The surface that the binder covered on the target, a DUF3108 domain-containing protein from Gammaproteobacteria, was a stretch of strands rich in aromatic and aliphatic side chains, bordered by loops with both hydrophobic and polar residues. The binder, a helical miniprotein of 94 residues, laid its fourth helix across these strands. All structures and outcomes here were computed, and none was confirmed by experiment.

Target sequence: MKIIFLLLLGFSLSGNAFKSFEAEFTFSHHEFGNFKMTRKFIVDGSTAQSSFKLRPLLIFEYSQKSKLNISDSEVTSIRTEVKNNIPGVNPSFFAVDFSDTEVVSEELGFNITKQNKILDQLGSDLQMRLNIKNNIARFSFDVIDNDKGNVITRTYAVEGRERIKTSFGEFNCVKVSATADTASKIIYYLAPELDYLVIKSLVELKNGKINTLKINKKPKFLEG

Starting binder sequence: ESVKEMFESLEKLDDEDGKKVAKALKKELAEDPDKDEKKNLKKLIKMLKKPNALPDFLGMVRYVVLSPLALQLGQGDPDDIEDLYDEFMRRRRQ

Here is the predicted structure of the unmutated complex.
């Protein structure tokens, strides 16, 4: 009887909340066609780095990288870095720092006093994945808006399940809607079989047109 | 506002910025890209030699960058991005 309890306790001490991964997506614009986006996520214990890279043409690159903390239930943002080499862009680099009391960007010229936890964009993505993995069907959290230097509340709801076809298989995904104030509703499809990775997202614009982002090849999960 | 300022800054670009972009595209072409990429690069270089083509091209590139950010990361509003691009192009056509 006592030996059984010790074995069960040992099994409860496992692993990271998520696997590290690399993935490639196709962004399909209703007018301009297809563009490649790549994602990278590295987690080690309670720390994580998340990044993406968008190359709309061979010579132009937009990249964003975030340092994050993650626990069983909570993601916190530490720092965002953005690089954009499109000619005429100013700033071509900016950072956003998240402390206990404020969110600050020297390059963008804002300082926000925190009243609640504020996530960066890649931190918000990770918090959504964590909440869905934990079977939380409705939630909200605050996200920085770099463009305006203010805070936007995003609200999420599970709307059911849907099978999503990809070039490498079909997956029964959790369908999640997300809204923010006056912004259009975005639909995310998270695949439990792929470590709750978002494998598809879409928006229907007010003009009735649809933009889609979809994984275009099997993700590479890394050891750890 | 940062997105609006980005589009407005494109209207201030001059021929020297266009020359820099054309040189960069020619350098990519010399790297022997695949057949479709090469065709697109040659088309873009020809387009950029037309008067005032650079702001339209860079506006499209910046718009293309913003659209997936809104969709995947919730950065900005997808409809606002469409409206800003449409207004930019309307002003350009006048």
């Amino acid at each position: 009887m006592k030996i059984i309890f010790l074995l069960l306790l040992g099994f409860s001490l496992s692993g990271n909340a998520f696997k590290s991964f690399e993935a490639e997506f196709t962004f399909s614009h209703h007018e301009f066609g297809n563009f490649k986006m790549t994602r990278k996520f590295i987690v080690d214990g309670s720390t994580a780095q998340s990044s993406f890279k968008l190359r709309p043409l061979l010579i132009f690159e937009y990249s964003q990288k975030s340092k994050l903390n993650i626990s069983d239930s909570e993601v916190t943002s530490i720092r965002t870095e953005v690089k954009n080499n499109i000619p005429g862009v100013n700033p071509s680099f900016f950072a956003v720092d998240f402390s206990d009391t404020e969110v600050v960007s020297e390059e963008l010229g804002f300082n926000i006093t925190k009243q609640n936890k504020i996530l960066d964009q890649l931190g918000s993505d990770l918090q959504m994945r964590l909440n869905i993995k934990n079977n939380i069907a409705r939630f909200s959290f605050d996200v920085i808006d770099n463009d305006k230097g203010n805070v936007i509340t995003r609200t999420y709801a599970v709307e059911g399940r849907e099978r999503i076809k990809t070039s490498f298989g079909e997956f029964n995904c959790v369908k999640v809607s997300a809204t923010a104030d006056t912004a259009s509703k975005i639909i995310y499809y998270l695949a439990p079989e792929l470590d709750y990775l978002v494998i598809k997202s879409l928006v229907e614009l007010k003009n009735g047109k649809i933009n889609t982002l979809k994984i275009n090849k099997k993700p590479k999960f890394l050891e750890g | 506002e940062s997105v609006k300022e980005m589009f407005e800054s494109l209207e201030k670009l001059d021929d020297e910025d266009g020359k820099k972009v054309a040189k960069a595209l020619k350098k990519e072409l010399a790297e022997d890209p695949d057949k479709d990429e090469k065709k697109n690069l040659k088309k873009l270089i020809k387009m950029l030699k037309k008067p005032n083509a650079l702001p339209d091209f860079l506006g499209m590139v910046r718009y293309v960058v913003l659209s997936p950010l809104a969709l995947q990361l919730g950065q900005g509003d997808p409809d606002d991005i469409e409206d800003l691009y449409d207004e930019f192009m309307r002003r350009r056509r006048q």

The first variant changed binder proline 68 to phenylalanine and scored far above the starting design. In the fourth helix, the proline had touched target Phe27 and Leu54; the phenylalanine kept both and also reached Met37, Phe52 and Leu213. The ring probably filled a hydrophobic hollow, and removing a proline may also have steadied the helix. Although binder Gln72 lost its hydrogen bonds to target Tyr188 and Ser201, this variant became the current lead.

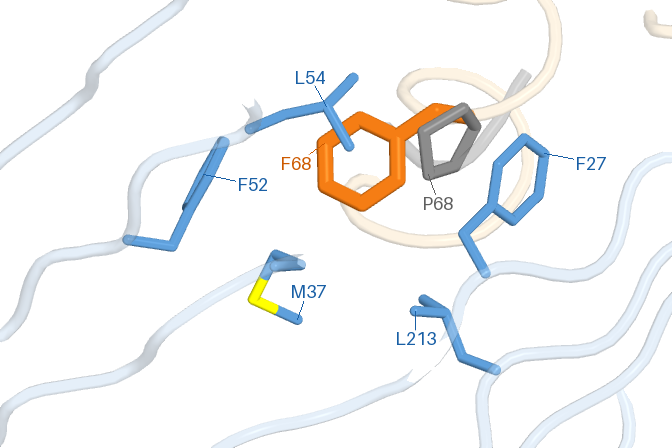
Proline 68 to phenylalanine, with the old side chain in gray, the new one in orange, and target Phe27, Met37, Phe52, Leu54 and Leu213 in blue. Only one of the repeated predictions is pictured each time, with dashes for its possible hydrogen bonds; the text goes by what most predictions agree on, which may be fewer bonds.

Glutamate 1 to methionine, at the binder's amino terminus, scored level with the current lead. The glutamate had only grazed target Asn90, whereas the methionine rested against Val89 and Asn90. A chain end may be too mobile for such contact to count, and the substitution was dropped.

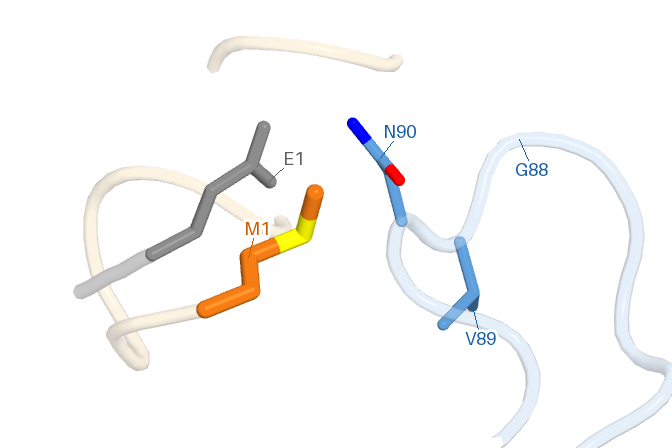
Glutamate 1 to methionine, beside target Gly88, Val89 and Asn90.

Glutamine 72 to tyrosine and leucine 73 to proline, made together in the fourth helix, left the prediction about unchanged. Position 72 moved from target Phe52 and Leu213 to Gln121 and Leu122, while position 73 exchanged target Phe52, Gln64 and Gln121 for Val143 and Arg154. Binder Leu71 also lost part of its packing. Contacts seemed to have been traded without net benefit, and the pair was not kept.

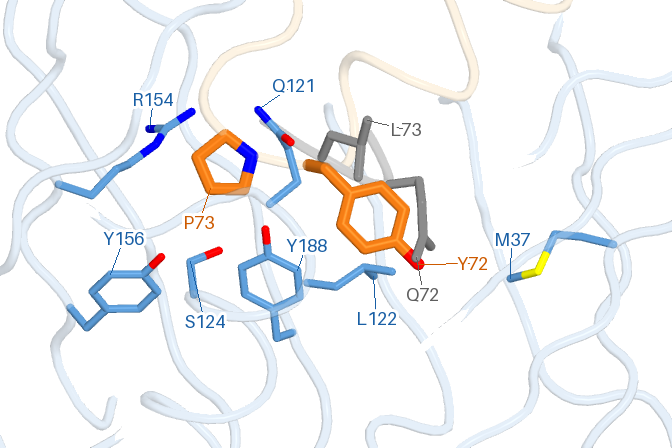
Glutamine 72 to tyrosine and leucine 73 to proline, among target residues including Gln121, Leu122 and Arg154.

Pairing glutamine 75 to tyrosine with proline 78 to glutamine brought neither a predicted gain nor a loss. In the loop after the fourth helix, the tyrosine preserved a hydrogen bond to target Gln121 and added one to Asn146. In the fifth helix, the proline had leaned on target Ser184 and Leu205; the glutamine touched Val203 and Leu205 and hydrogen-bonded through its backbone to Ser184. Such bonds may merely replace bonds to water. The current lead stood.

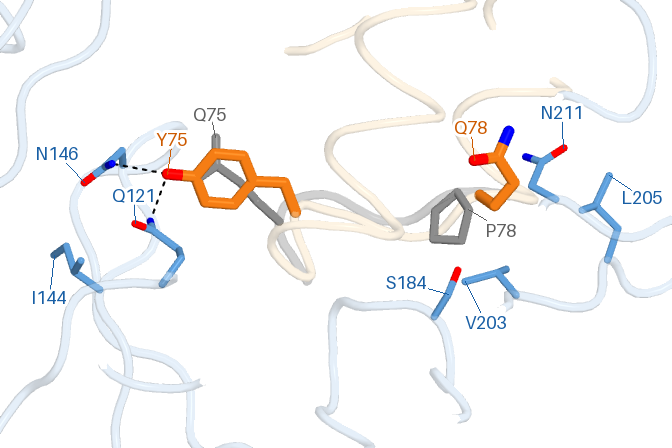
Glutamine 75 to tyrosine and proline 78 to glutamine, near target Gln121, Asn146, Ser184, Val203 and Leu205.

A variant carrying valine 64 to leucine and aspartate 77 to asparagine was predicted to bind about as well as the current lead. The longer side chain at 64, in the fourth helix, stayed on target Phe32 and Phe35 but swapped Phe27 for His29. Binder loop position 77 only skimmed target Thr182 and Ser184, with or without its charge. Neither substitution was carried forward.

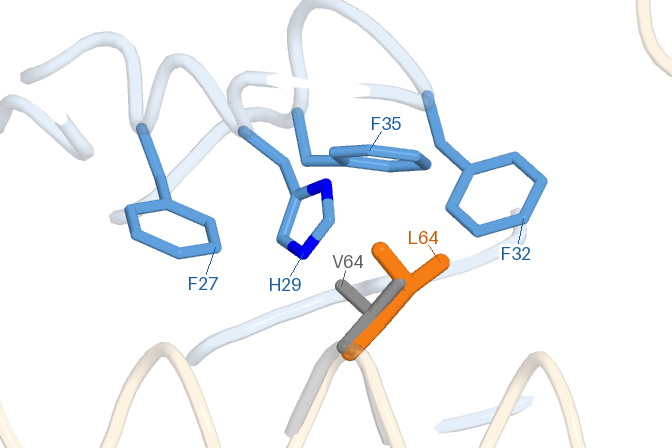
Valine 64 to leucine, against target Phe27, His29, Phe32 and Phe35.

Changing aspartate 79 to glutamate in the fifth helix made no appreciable difference. Both acids touched target Lys206 and hydrogen-bonded to its backbone, and the longer one also reached Leu205. With the polar interaction apparently served either way, the aspartate stayed.

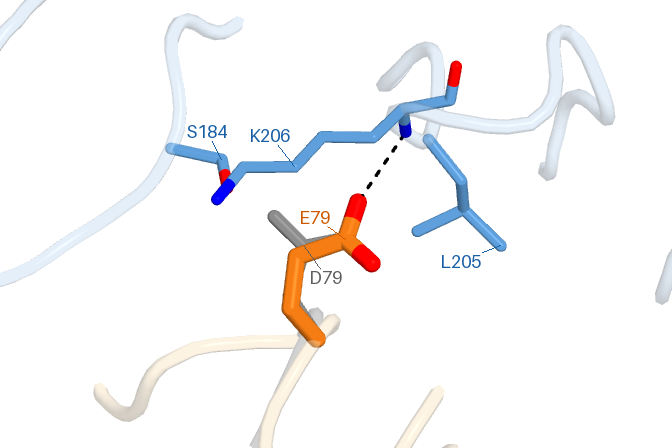
Aspartate 79 to glutamate, next to target Ser184, Leu205 and Lys206.

Valine 61 to leucine, in the fourth helix, scored on a par with the current lead and was set aside. Either side chain lay against target Pro56, Phe60 and Ile86, so the extra carbon found no new partner, while binder Leu58, Val64 and Leu69 gave up some packing.

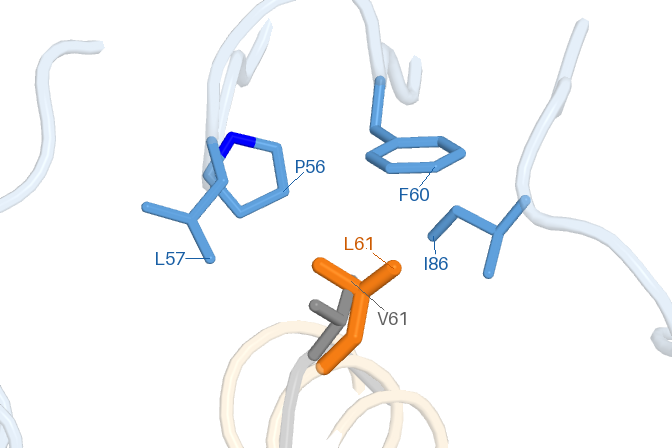
Valine 61 to leucine, with target Pro56, Leu57, Phe60 and Ile86.

Further along that helix, leucine 69 to isoleucine was neutral in the prediction. The leucine had spanned target Phe52 and Tyr62, but the isoleucine, which branches closer to the backbone, met only Tyr62. Reaching Phe52 from here therefore seemed dispensable. The current lead kept its leucine.

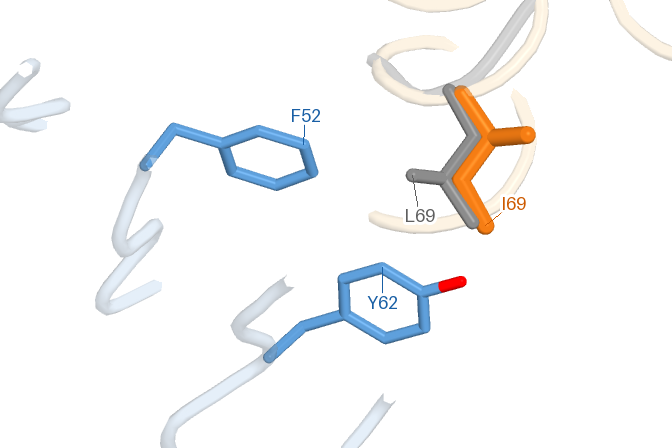
Leucine 69 to isoleucine, beside target Phe52 and Tyr62.

In the third helix, leucine 44 to alanine produced a large predicted gain. Both residues touched target Leu57, and the differences lay elsewhere: binder Asp34 formed a salt bridge with target Lys36, binder Asp36 met target Asn34, and binder Asn40 hydrogen-bonded to that asparagine's backbone. Meanwhile binder Val61 and Val65 came away from target Pro56. The smaller side chain plausibly let the third helix and the loop before it settle against the target. This variant became the current lead.

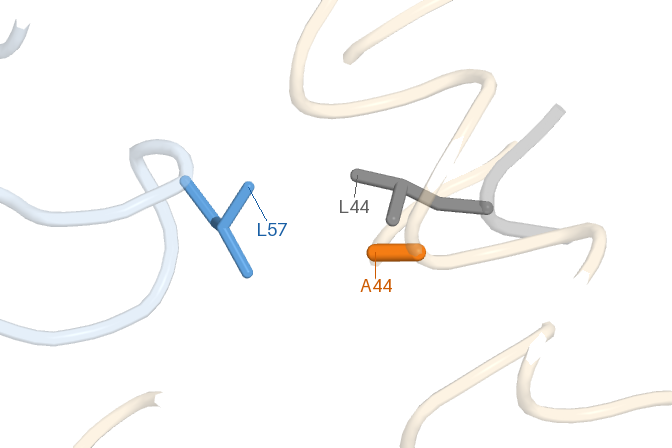
Leucine 44 to alanine at target Leu57, with the earlier binder superimposed on the new pose.

Valine 21 to glycine together with proline 78 to serine scored about the same as this new lead. In the second helix, the glycine gave up a marginal contact with target Ile59. The serine stayed on target Leu205 and, like the earlier glutamine, made a backbone hydrogen bond to Ser184, again without evident benefit. Both substitutions were left behind.

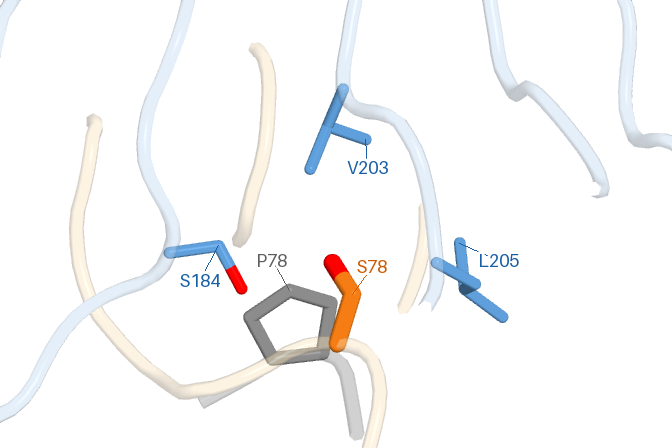
Proline 78 to serine, near target Ser184, Val203 and Leu205.

Glutamate 1 to methionine, now tested on the lead containing Ala44, had no clear effect. The glutamate had no stable partner, and the methionine reached target Asn90, while binder Arg62 lost its hydrogen bond to the backbone of target Gly88. The terminus again looked unimportant and was left as it was.

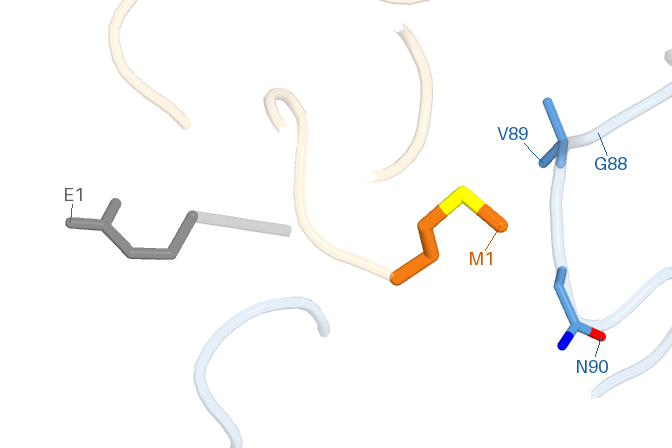
Glutamate 1 to methionine near target Gly88, Val89 and Asn90, with the earlier binder superimposed on the new pose.

With alanine 24 to proline in the second helix, predicted binding held steady. Each residue contacted target Ile59, and target Val89 exchanged binder Arg62 for binder Met6. Proline usually strains a helix, and the contacts did not explain why it was tolerated here. It was not adopted.

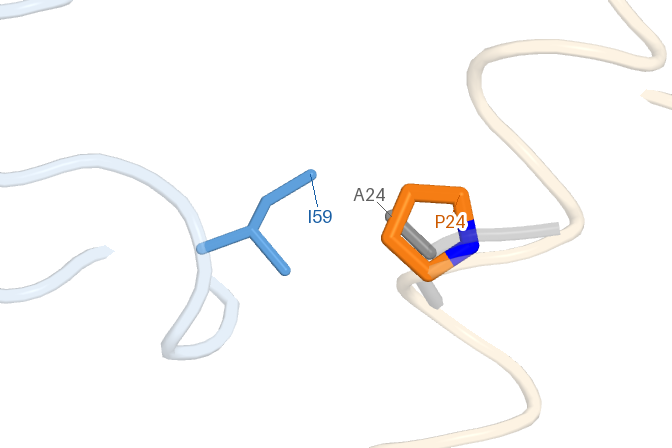
Alanine 24 to proline, against target Ile59.

Leucine 13 to phenylalanine combined with arginine 62 to leucine scored above the current lead. Binder loop position 13, previously without a lasting contact, now rested on target Pro87. In the fourth helix, the arginine had hydrogen-bonded to the backbone of target Pro87 and Gly88, whereas the leucine only brushed that loop. Binder Met6 and Leu10 gained contact with target Gly88 and Pro87, respectively. Aromatic rings pair well with proline, and nonpolar packing may have suited this loop better, but neither substitution was tested alone. Both passed into the current lead.

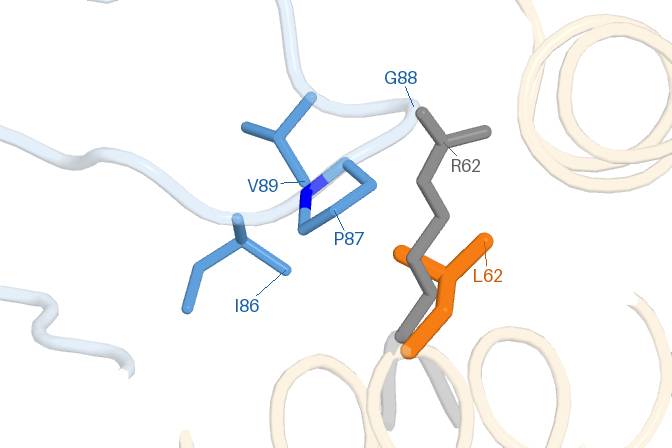
Arginine 62 to leucine, alongside target Ile86, Pro87, Gly88 and Val89.

Leucine 41 to methionine with leucine 71 to glutamate gave a predicted loss. The methionine, in the third helix, kept target Leu57 and added Leu58. In the fourth helix, the glutamate retained target Phe27 and Val203 and hydrogen-bonded to Asn211, but lost the leucine's contacts with Ile186, Ser201, Leu202, Thr212 and Leu213. Placing a charge on this largely hydrophobic patch was a likely cost, though the methionine may have contributed. The pair was rejected.

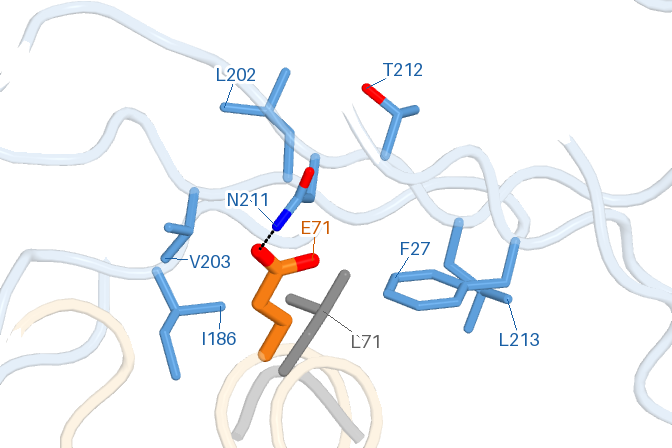
Leucine 71 to glutamate, among target residues including Phe27, Ile186, Val203, Asn211 and Leu213.

The variant with leucine 41 to tryptophan alone was predicted to bind worse than the current lead. The indole extended the contact from target Leu57 to Leu58 and Ile59, yet binder Glu37 lost its salt bridge to target Lys36 and its contact with Leu58, and binder Asp36 parted from target Asn34. The bulk probably propped the third helix away from the target, and the leucine was retained.

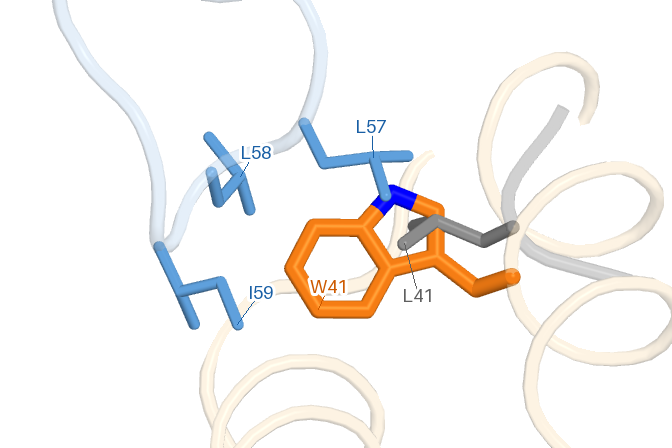
Leucine 41 to tryptophan, against target Leu57, Leu58 and Ile59.

Methionine 6 to arginine, in the first helix, scored neither above nor below the current lead. The arginine maintained the contact with target Gly88 and added a salt bridge to Asp147, while binder Gln75 lost its hydrogen bond to the backbone of target Ile144. The ion pair may have done little more than repay the cost of shedding water, and it was not taken forward.

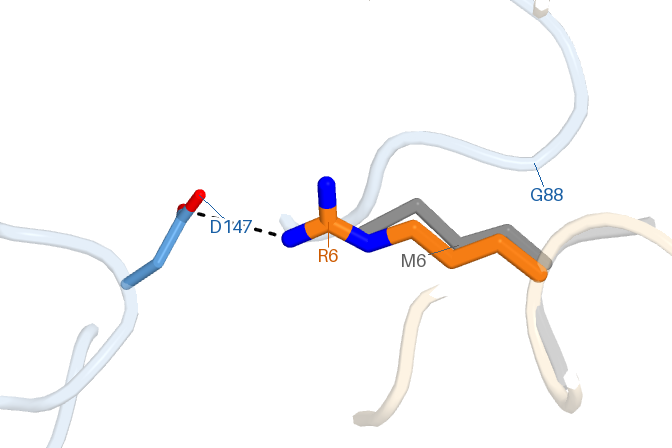
Methionine 6 to arginine, with target Gly88 and Asp147.

Trimming leucine 69 to alanine left predicted binding essentially where it was. Like the isoleucine, the alanine kept target Tyr62 and lost Phe52. Binder Phe68 now also reached target Tyr62, and binder Gln72 hydrogen-bonded to target Asp125, perhaps in compensation. Bulk at position 69 appeared unnecessary, but the current lead was unchanged.

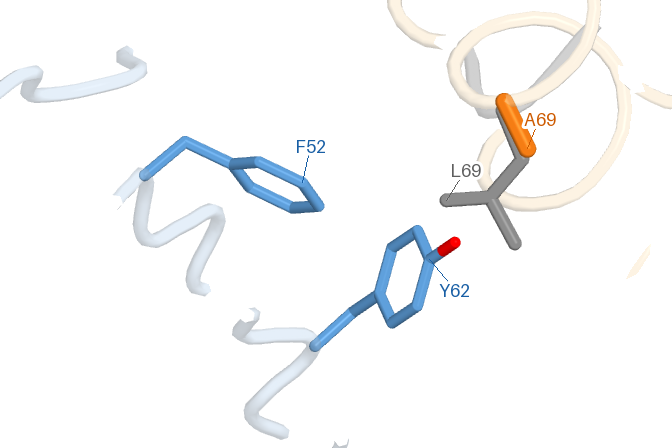
Leucine 69 to alanine, beside target Phe52 and Tyr62.

The best design overall combined proline 68 to phenylalanine, leucine 44 to alanine, leucine 13 to phenylalanine and arginine 62 to leucine. It scored far above the start, and its interface was predicted with confidence.

Final binder sequence: ESVKEMFESLEKFDDEDGKKVAKALKKELAEDPDKDEKKNLKKAIKMLKKPNALPDFLGMVLYVVLSFLALQLGQGDPDDIEDLYDEFMRRRRQ

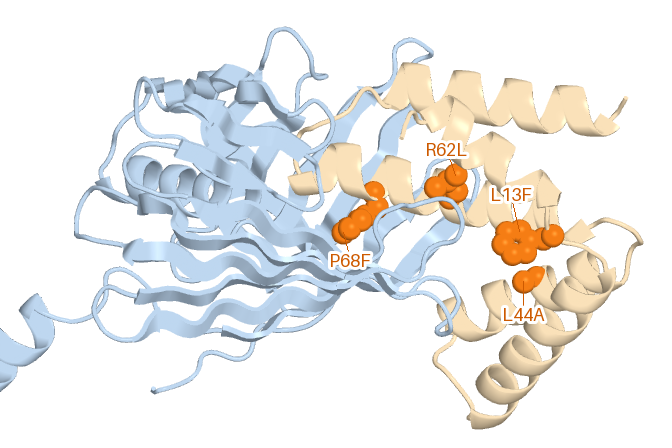
The final complex, with the target in pale blue, the binder in pale orange and the side chains that differ from the start as orange spheres.

The predictions favored a binder whose fourth helix presented a hydrophobic face to the target's strands. That meant an aromatic ring at binder position 68, among target Phe27, Met37, Phe52, Leu54 and Leu213, and probably a nonpolar residue such as leucine at binder position 71. Over target Leu57 they favored a compact third helix, with alanine at 44 and leucine at 41, accompanied by acidic and polar side chains reaching target Lys36 and Asn34. Around target Pro87 they preferred binder Phe13 and Leu62, taken as a pair. The choices to avoid were proline at binder position 68, leucine at 44, tryptophan at 41 and, less certainly, a charge at 71. Binder positions 1, 6, 24, 61, 69 and 79 tolerated the substitutions tried, and an added hydrogen bond or salt bridge did not by itself assure a predicted gain.